User: The target is a TfoX family protein from Neisseriales, possibly just one domain of it, and the binder is a 63-residue minibinder.

Target sequence: MSRDNGFKEYILNDVLVHLGNIRARAMFSGYGIYWHDAFVALIAEGELYAKANADLKVKYSALGCHPFSYAKSDGKITEMNYMSVDEASLEDPRMIKARFEEALDVALQAPKKPSRKINKKPKLK

Starting binder: SMSKEELIKKLVSEAKKKAKKSGKEEEAVEFVVDMALHLLKHGESPSQAYEEVMEIMFAMASQ

Predicted structure:
Amino acid sequence: MSRDNGFKEYILNDVLVHLGNIRARAMFSGYGIYWHDAFVALIAEGELYAKANADLKVKYSALGCHPFSYAKSDGKITEMNYMSVDEASLEDPRMIKARFEEALDVALQAPKKPSRKINKKPKLK
Amino acid sequence: SMSKEELIKKLVSEAKKKAKKSGKEEEAVEFVVDMALHLLKHGESPSQAYEEVMEIMFAMASQ
Repeated sequence: MSRDNGFKEYILNDVLVHLGNIRARAMFSGYGIYWHDAFVALIAEGELYAKANADLKVKYSALGCHPFSYAKSDGKITEMNYMSVDEASLEDPRMIKARFEEALDVALQAPKKPSRKINKKPKLK
Repeated sequence: SMSKEELIKKLVSEAKKKAKKSGKEEEAVEFVVDMALHLLKHGESPSQAYEEVMEIMFAMASQ
């Protein structure tokens, strides 16, 4: 059983072994995961988080998953666009592949451009 | 209005600050550069990539 210090190896060698073209890169206390050269997931605090757009965050929140979040230095809590991956998906090759295909879809889509929206102040130049 | 060059310079500078201890600096720099370049490749603006990489770096460095 690869828990604790072996979680990254468990994810890479057991959970994701069938996906091919997976690359991990260490970053401080965790790892970033690329699939087909797109950044799709991260490992932090013994959990796997997959990239998620707004719709996927709603979907996976309803299934009991939670977003990766942190407190900024100014005290504000920021939810990131990454949702935890449930245990059933970690143990089912078809579910984890589908989960990673969703994350890849998000990573390969161009971000929505802030064209004509009233959701943000203009930035001075 | 951040250029690609400004993005990389800022991220490298921040990665070096977060990895002050020797031995981790190269790893941190490689991570932020690699992630930023992949985000740009897939359509994010330099400003969007900067924010996303900085958020991940801060979150991971604070763990």

What is the site like?

Advisor: It consists mostly of strands and loops. The target offers hydrophobic side chains such as Met27, Phe28, Phe39 and Tyr70, alongside the positively charged Arg23, Arg25 and Lys51. The binder meets them mainly with its second and third helices. All structures and outcomes here are computed, so treat them as plausible predictions that no experiment has checked.

User: Binder Glu27, in the second helix, rests against target Ala26. What does Glu27Leu do?

Advisor: It is predicted to diminish binding sharply, so the starting binder remains the working design. Leucine only grazes Ala26, and binder Met35 loses a backbone hydrogen bond to target Tyr34. A hydrophobic side chain probably finds too little to bury against here.

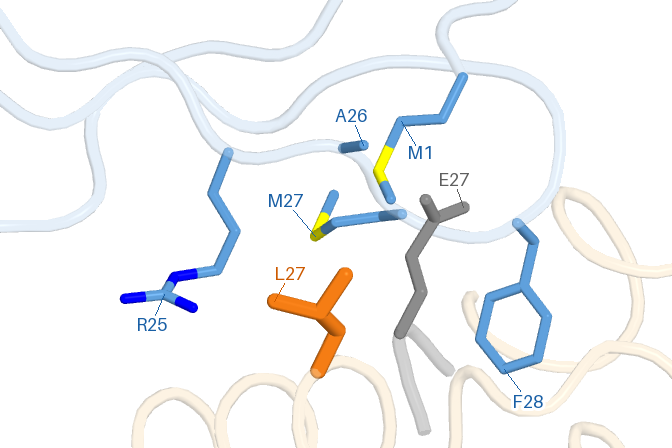
Glu27Leu near target Ala26, Met27 and Phe28, with the old side chain gray, the new one orange and target residues blue. These views use one predicted model apiece and draw its polar contacts as dashes; the text follows the consensus of the predictions, so the two can differ.

User: And Glu27Arg, at that same contact with target Ala26?

Advisor: It ranks lower and is dropped. Arginine still lies against Ala26, so the contacts don't explain the loss, though a positive charge may sit poorly near the target's arginines.

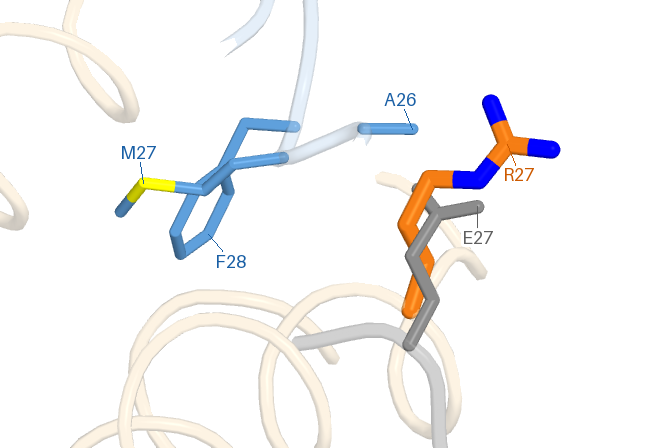
Glu27Arg beside target Ala26, Met27 and Phe28.

User: In the same helix, Phe31 lies against target Arg25, Met27 and Phe39, while His42 touches target Ala38 and Leu108. What about Phe31Ala with His42Thr?

Advisor: The pair is predicted to boost binding, and it becomes the working design. Ala31 keeps Arg25 and Met27 but gives up Phe39, and binder Met35 now reaches Met27. Thr42 keeps both histidine contacts and adds a hydrogen bond to the backbone of target Ala107. Smaller side chains may let the helix settle closer, but neither edit can be credited separately.

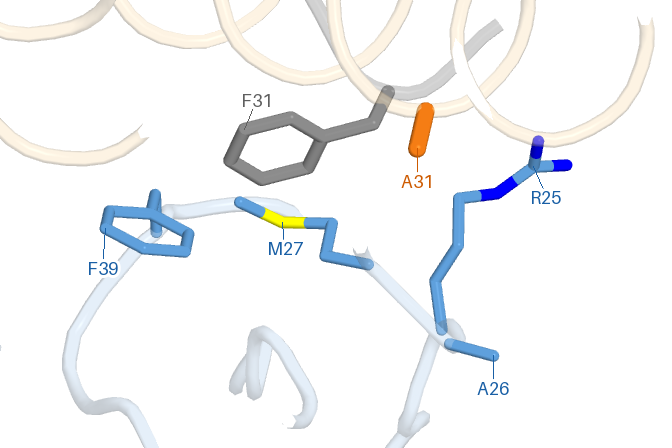
Phe31Ala with target Arg25, Ala26, Met27 and Phe39.

User: Glu27 now forms a salt bridge with target Arg3, and Glu55, in the third helix, touches target Tyr70 and Met80. How does Glu27Leu with Glu55Arg fare?

Advisor: It is far less likely to bind, by the model, and is discarded. The binder sits differently, with Leu27 against target Ala26 and Arg55 touching target Ser73 and hydrogen bonding to the backbone of target Ala71. Glu27Leu is harmful alone in the starting binder, so the share due to Arg55 is unclear.

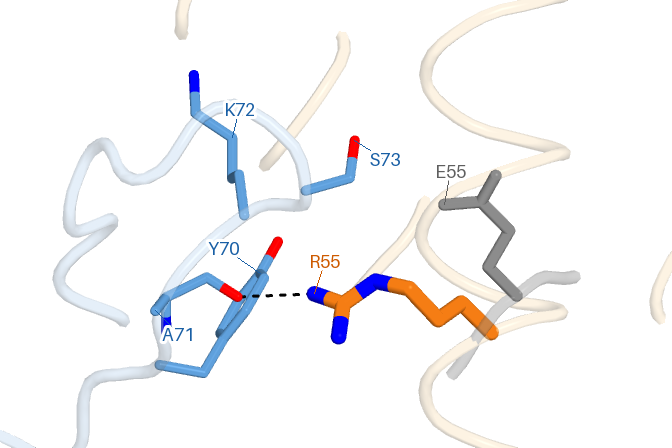
Glu55Arg near target Tyr70, Ala71, Lys72 and Ser73, with the earlier binder overlaid.

User: Glu52, also in the third helix, makes a salt bridge with target Lys51 and a hydrogen bond to target Tyr82. What happens with Glu52Trp?

Advisor: It ranks far lower, and the working design stands. The model cannot place this binder reliably. Tryptophan is bulky and has no charge to offer Lys51, so it likely disrupts a polar anchor.

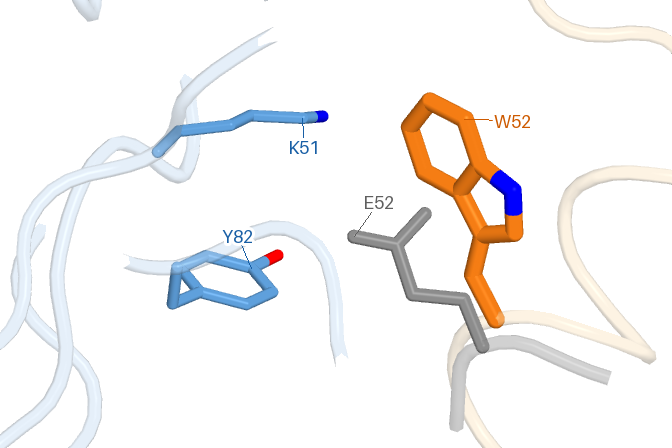
Glu52Trp with target Lys51 and Tyr82.

User: Ala19, in the first helix, just brushes target Phe28. Ile56, in the third, nestles among target Phe39, Leu42, Met80 and Tyr82. What of Ala19Phe with Ile56Asp?

Advisor: They are predicted to weaken binding greatly and are not kept. No dependable binding arrangement emerges. Burying aspartate among hydrophobic residues is a likely cost, although the large ring at position 19 could also interfere.

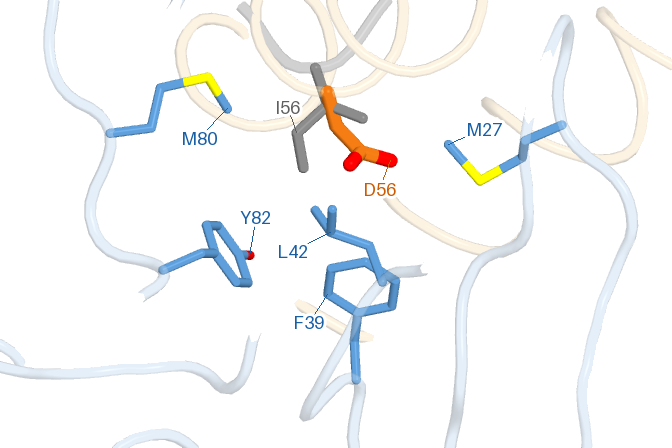
Ile56Asp overlaid on the earlier complex, among target Met27, Phe39, Leu42, Met80 and Tyr82.

User: Ala31 touches target Arg25 and Met27. How about Ala31Ile?

Advisor: That design is predicted to bind much worse, so alanine stays. Isoleucine contacts target Met27 and Phe28 but not Arg25. Binder Lys18 and Ala28 lose hold of Phe28, and Met35 loses its hydrogen bond to target Tyr34. Since phenylalanine is accommodated in the starting binder, isoleucine's branching close to the backbone may matter more than its size.

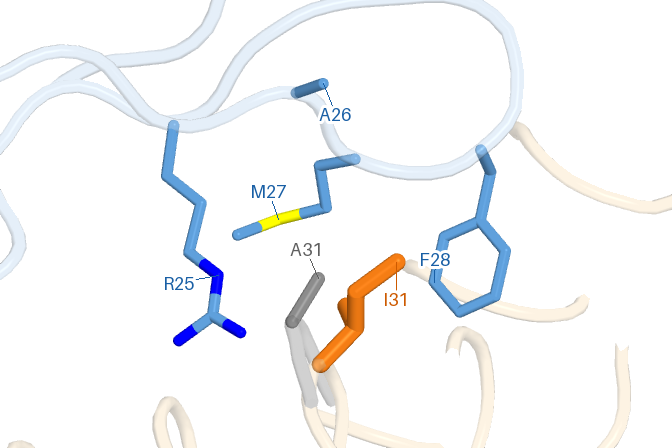
Ala31Ile with target Arg25, Ala26, Met27 and Phe28.

User: Binder Met35, a turn further along, lies on target Met27 and Phe39 and has that backbone hydrogen bond to target Tyr34. What does Met35Leu do?

Advisor: The ranking is about the same, and methionine is retained. Leucine preserves all these interactions, which suggests that a similarly sized hydrophobic side chain serves equally well.

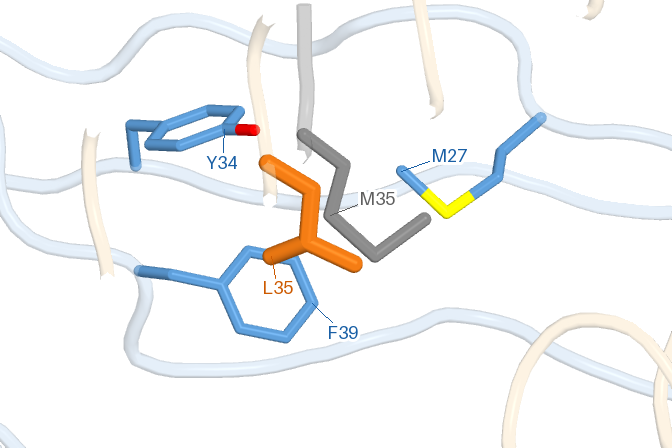
Met35Leu with target Met27, Tyr34 and Phe39.

User: What if Glu27, paired with target Arg3, is changed by Glu27Gln?

Advisor: Predicted binding is essentially unchanged, and the working design keeps glutamate. Glutamine loses the salt bridge and only skims target Ala26. That bridge therefore looks dispensable. Taken with leucine and arginine, this suggests that the position prefers a polar side chain without a positive charge.

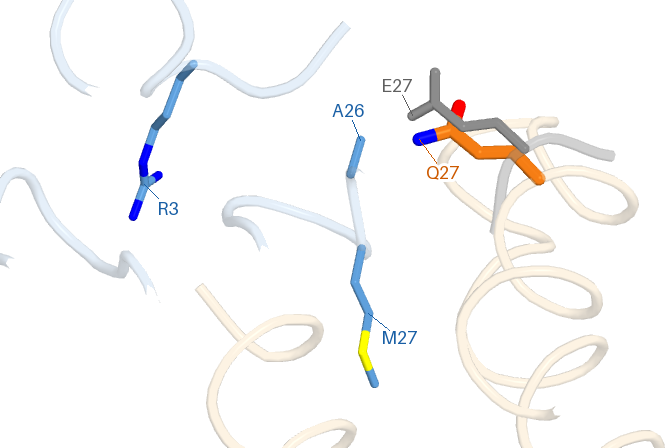
Glu27Gln near target Arg3, Ala26 and Met27.

User: Binder His38, in the second helix, leans on target Tyr34 and Asp37. What comes of His38Ser?

Advisor: It is predicted to strengthen binding and joins Ala31 and Thr42 in the working design. Serine still touches Tyr34 and forms hydrogen bonds to the backbone of target Asp37 and Phe39. Binder Asp34 also gains packing against Tyr34, and Ile56 against target Met27. A short hydroxyl side chain probably fits this stretch of backbone more snugly than a ring.

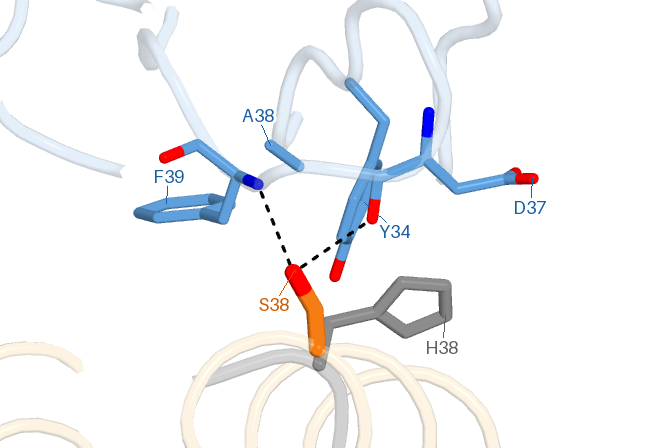
His38Ser with target Tyr34, Asp37, Ala38 and Phe39.

User: Binder Asp34 forms salt bridges with target Arg23 and Arg25 and rests against target Tyr34. What about Asp34Gly?

Advisor: It is predicted to diminish binding, so aspartate stays. Glycine loses both salt bridges and hardly reaches Arg25 or Tyr34. The missing charge is the likely cause, and glycine may also loosen the helix.

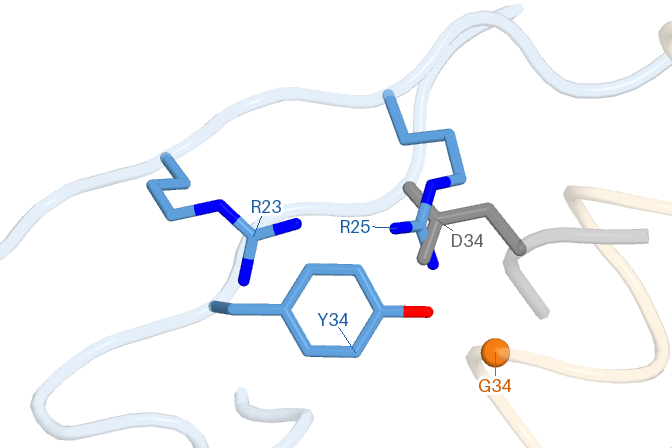
Asp34Gly with target Arg23, Arg25 and Tyr34.

User: Val32, in the second helix, touches target Phe28, and Ile56 contacts target Met27, Phe39, Met80 and Tyr82. How do Val32Ile and Ile56Trp do together?

Advisor: The design ranks lower and is set aside. Ile32 stays on Phe28. Trp56 reaches target Tyr31, Gly32 and Leu42 but loses Tyr82, while binder Met60 moves off Met27. The large ring may crowd its neighbors despite touching more of the target, though Ile32 could contribute too.

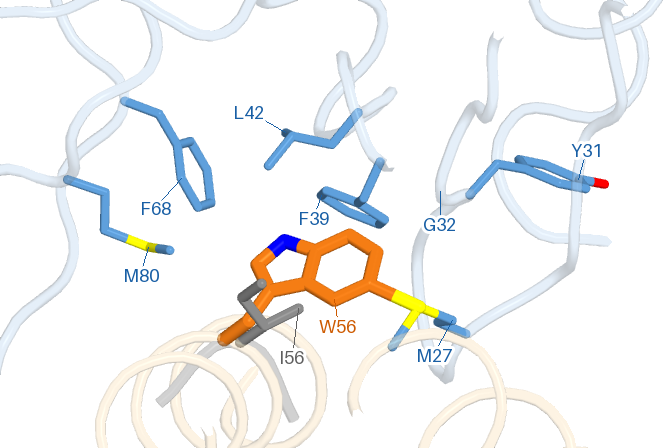
Ile56Trp among target Met27, Tyr31, Gly32, Phe39, Leu42, Phe68 and Met80.

User: Ala15, in the first helix, grazes target Phe28. Ala59, in the third, sits against target Phe68 and Tyr70. What is the effect of Ala15Leu with Ala59Glu?

Advisor: By the model, this design is much less likely to bind, and neither edit is carried forward. Its placement on the target is too uncertain to describe contacts. Glutamate may be unwelcome against two aromatic rings, or leucine may crowd the binder's own helices.

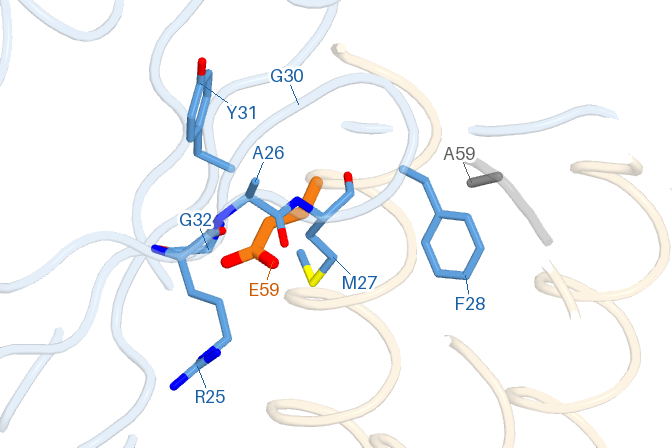
Ala59Glu overlaid on the earlier complex, with target Arg25, Met27 and Phe28 among the residues drawn.

User: Lys24, in a binder loop, lies near the like-charged target Arg3. Met60, in the third helix, touches target Met27, Gly30 and Phe68, with a backbone hydrogen bond to target Ser29. What about Lys24Arg with Met60Ala?

Advisor: The pair is predicted to bind far worse and is dropped. Arg24 adds a hydrogen bond to the backbone of target Met1 but remains near Arg3. Ala60 keeps the Ser29 bond and touches target Phe28, yet loses methionine's other contacts. That lost packing is the likelier cause, though the edits are not separated.

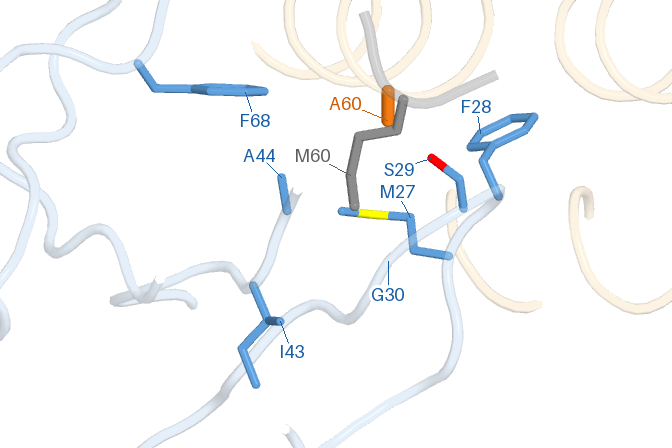
Met60Ala with target Met27, Phe28, Ser29, Gly30 and Phe68.

User: Glu27 pairs with target Arg3 and touches target Ala26, while Val32 rests on target Phe28. What do Glu27Ile and Val32Tyr give?

Advisor: They are predicted to weaken binding, leaving the working design as it is. Ile27 makes no lasting target contact. Tyr32 lies against Phe28 and target Met27 and hydrogen bonds to the latter's backbone, but binder Glu30 loses its salt bridge with target Arg25. The result fits a dislike of hydrophobic residues at position 27, although tyrosine may share responsibility.

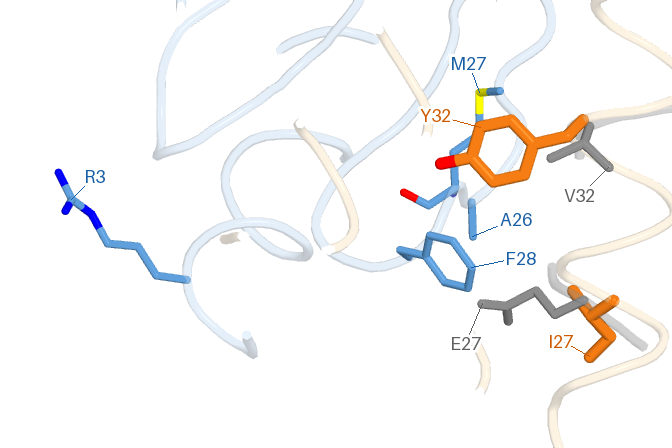
Val32Tyr and Glu27Ile near target Arg3, Ala26, Met27 and Phe28.

User: Ser62, at the end of the third helix, has no stable contact with the target. What does Ser62Ala do?

Advisor: It ranks about level and is not adopted. Alanine makes no stable contact either, so the hydroxyl probably matters little.

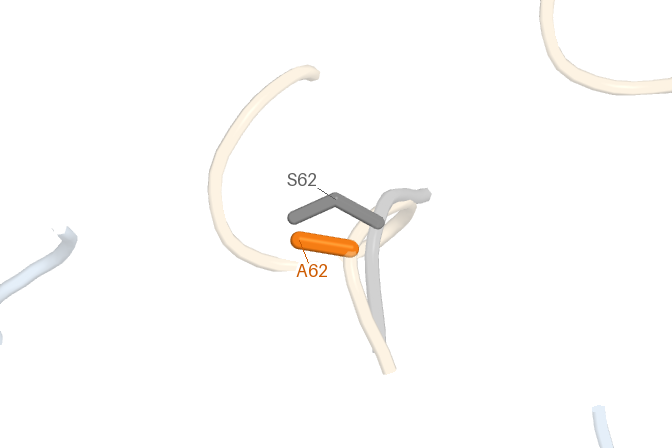
Ser62Ala, with no target residue near enough to draw.

User: Glu14, in the first helix, also makes no regular target contact. And Glu14Ala?

Advisor: Predicted binding hardly moves, and glutamate stays. Alanine is likewise clear of the target, which probably explains the indifference.

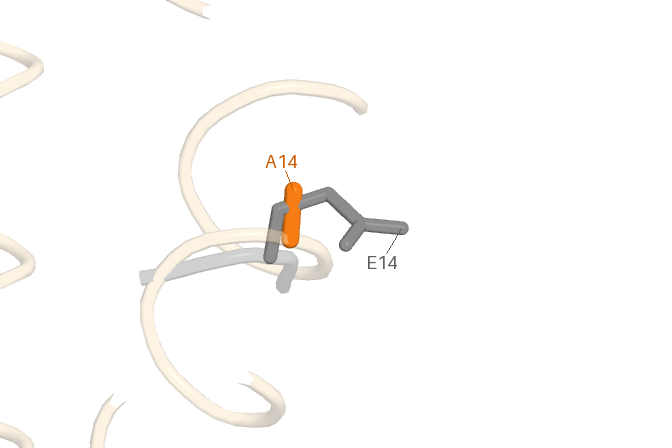
Glu14Ala, shown without target residues because none lies close by.

User: Lys18, in that same helix, lies against target Phe28. How does Lys18Ile fare?

Advisor: It is about as likely to bind, by the model, so lysine remains. Isoleucine keeps the Phe28 contact, suggesting that lysine contributes its hydrocarbon stem here rather than its charge.

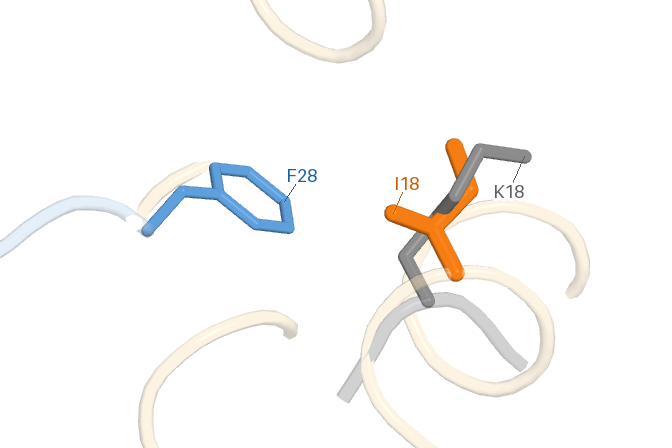
Lys18Ile beside target Phe28.

User: Val32 also touches target Phe28. What about Val32Ala?

Advisor: The ranking is much the same, and valine is kept. Alanine leaves Phe28 and only brushes target Met27, while binder Met60 picks up Phe28, perhaps compensating. Valine's contact appears optional.

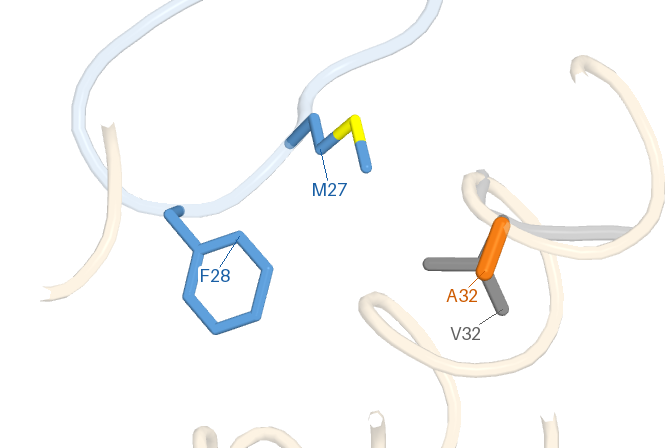
Val32Ala near target Met27 and Phe28.

User: Which design comes out best overall?

Advisor: The one carrying Phe31Ala, His38Ser and His42Thr. It ranks far higher than the starting binder, and its interface is predicted with confidence.

Final binder: SMSKEELIKKLVSEAKKKAKKSGKEEEAVEAVVDMALSLLKTGESPSQAYEEVMEIMFAMASQ

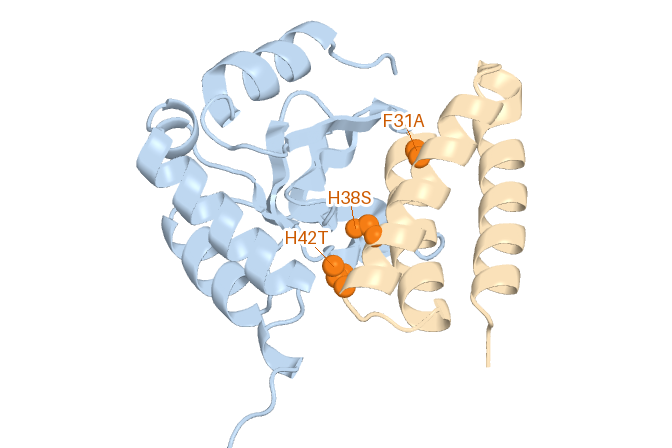
The whole final complex, with the target pale blue, the binder pale orange and side chains that differ from the start as orange spheres.

User: What does this target want from a binder?

Advisor: The predictions favor small side chains along the second helix. Ser38 bonds to the backbone of target Asp37 and Phe39, while Ala31 and Thr42, supported as a pair, meet target Met27 and Ala107 respectively. They also favor acidic anchors, with Asp34 facing target Arg23 and Arg25, and Glu52 facing target Lys51 and Tyr82.

The modelled hydrophobic contact rests on methionine or leucine at position 35, together with Ile56, Ala59 and Met60, covering target Met27, Phe39, Phe68, Tyr70 and Met80. Evidence for those three third-helix residues comes only from paired edits. Binder positions 14, 18 and 62 tolerate the changes tried, and position 32 accepts alanine.

The predictions argue against hydrophobic or positive residues at binder position 27, where glutamate or glutamine serves, against isoleucine at 31, and against removing either acidic anchor. More tentatively, they disfavor a charge at 56 or 59, a bulky ring at 56 and a shortened side chain at 60.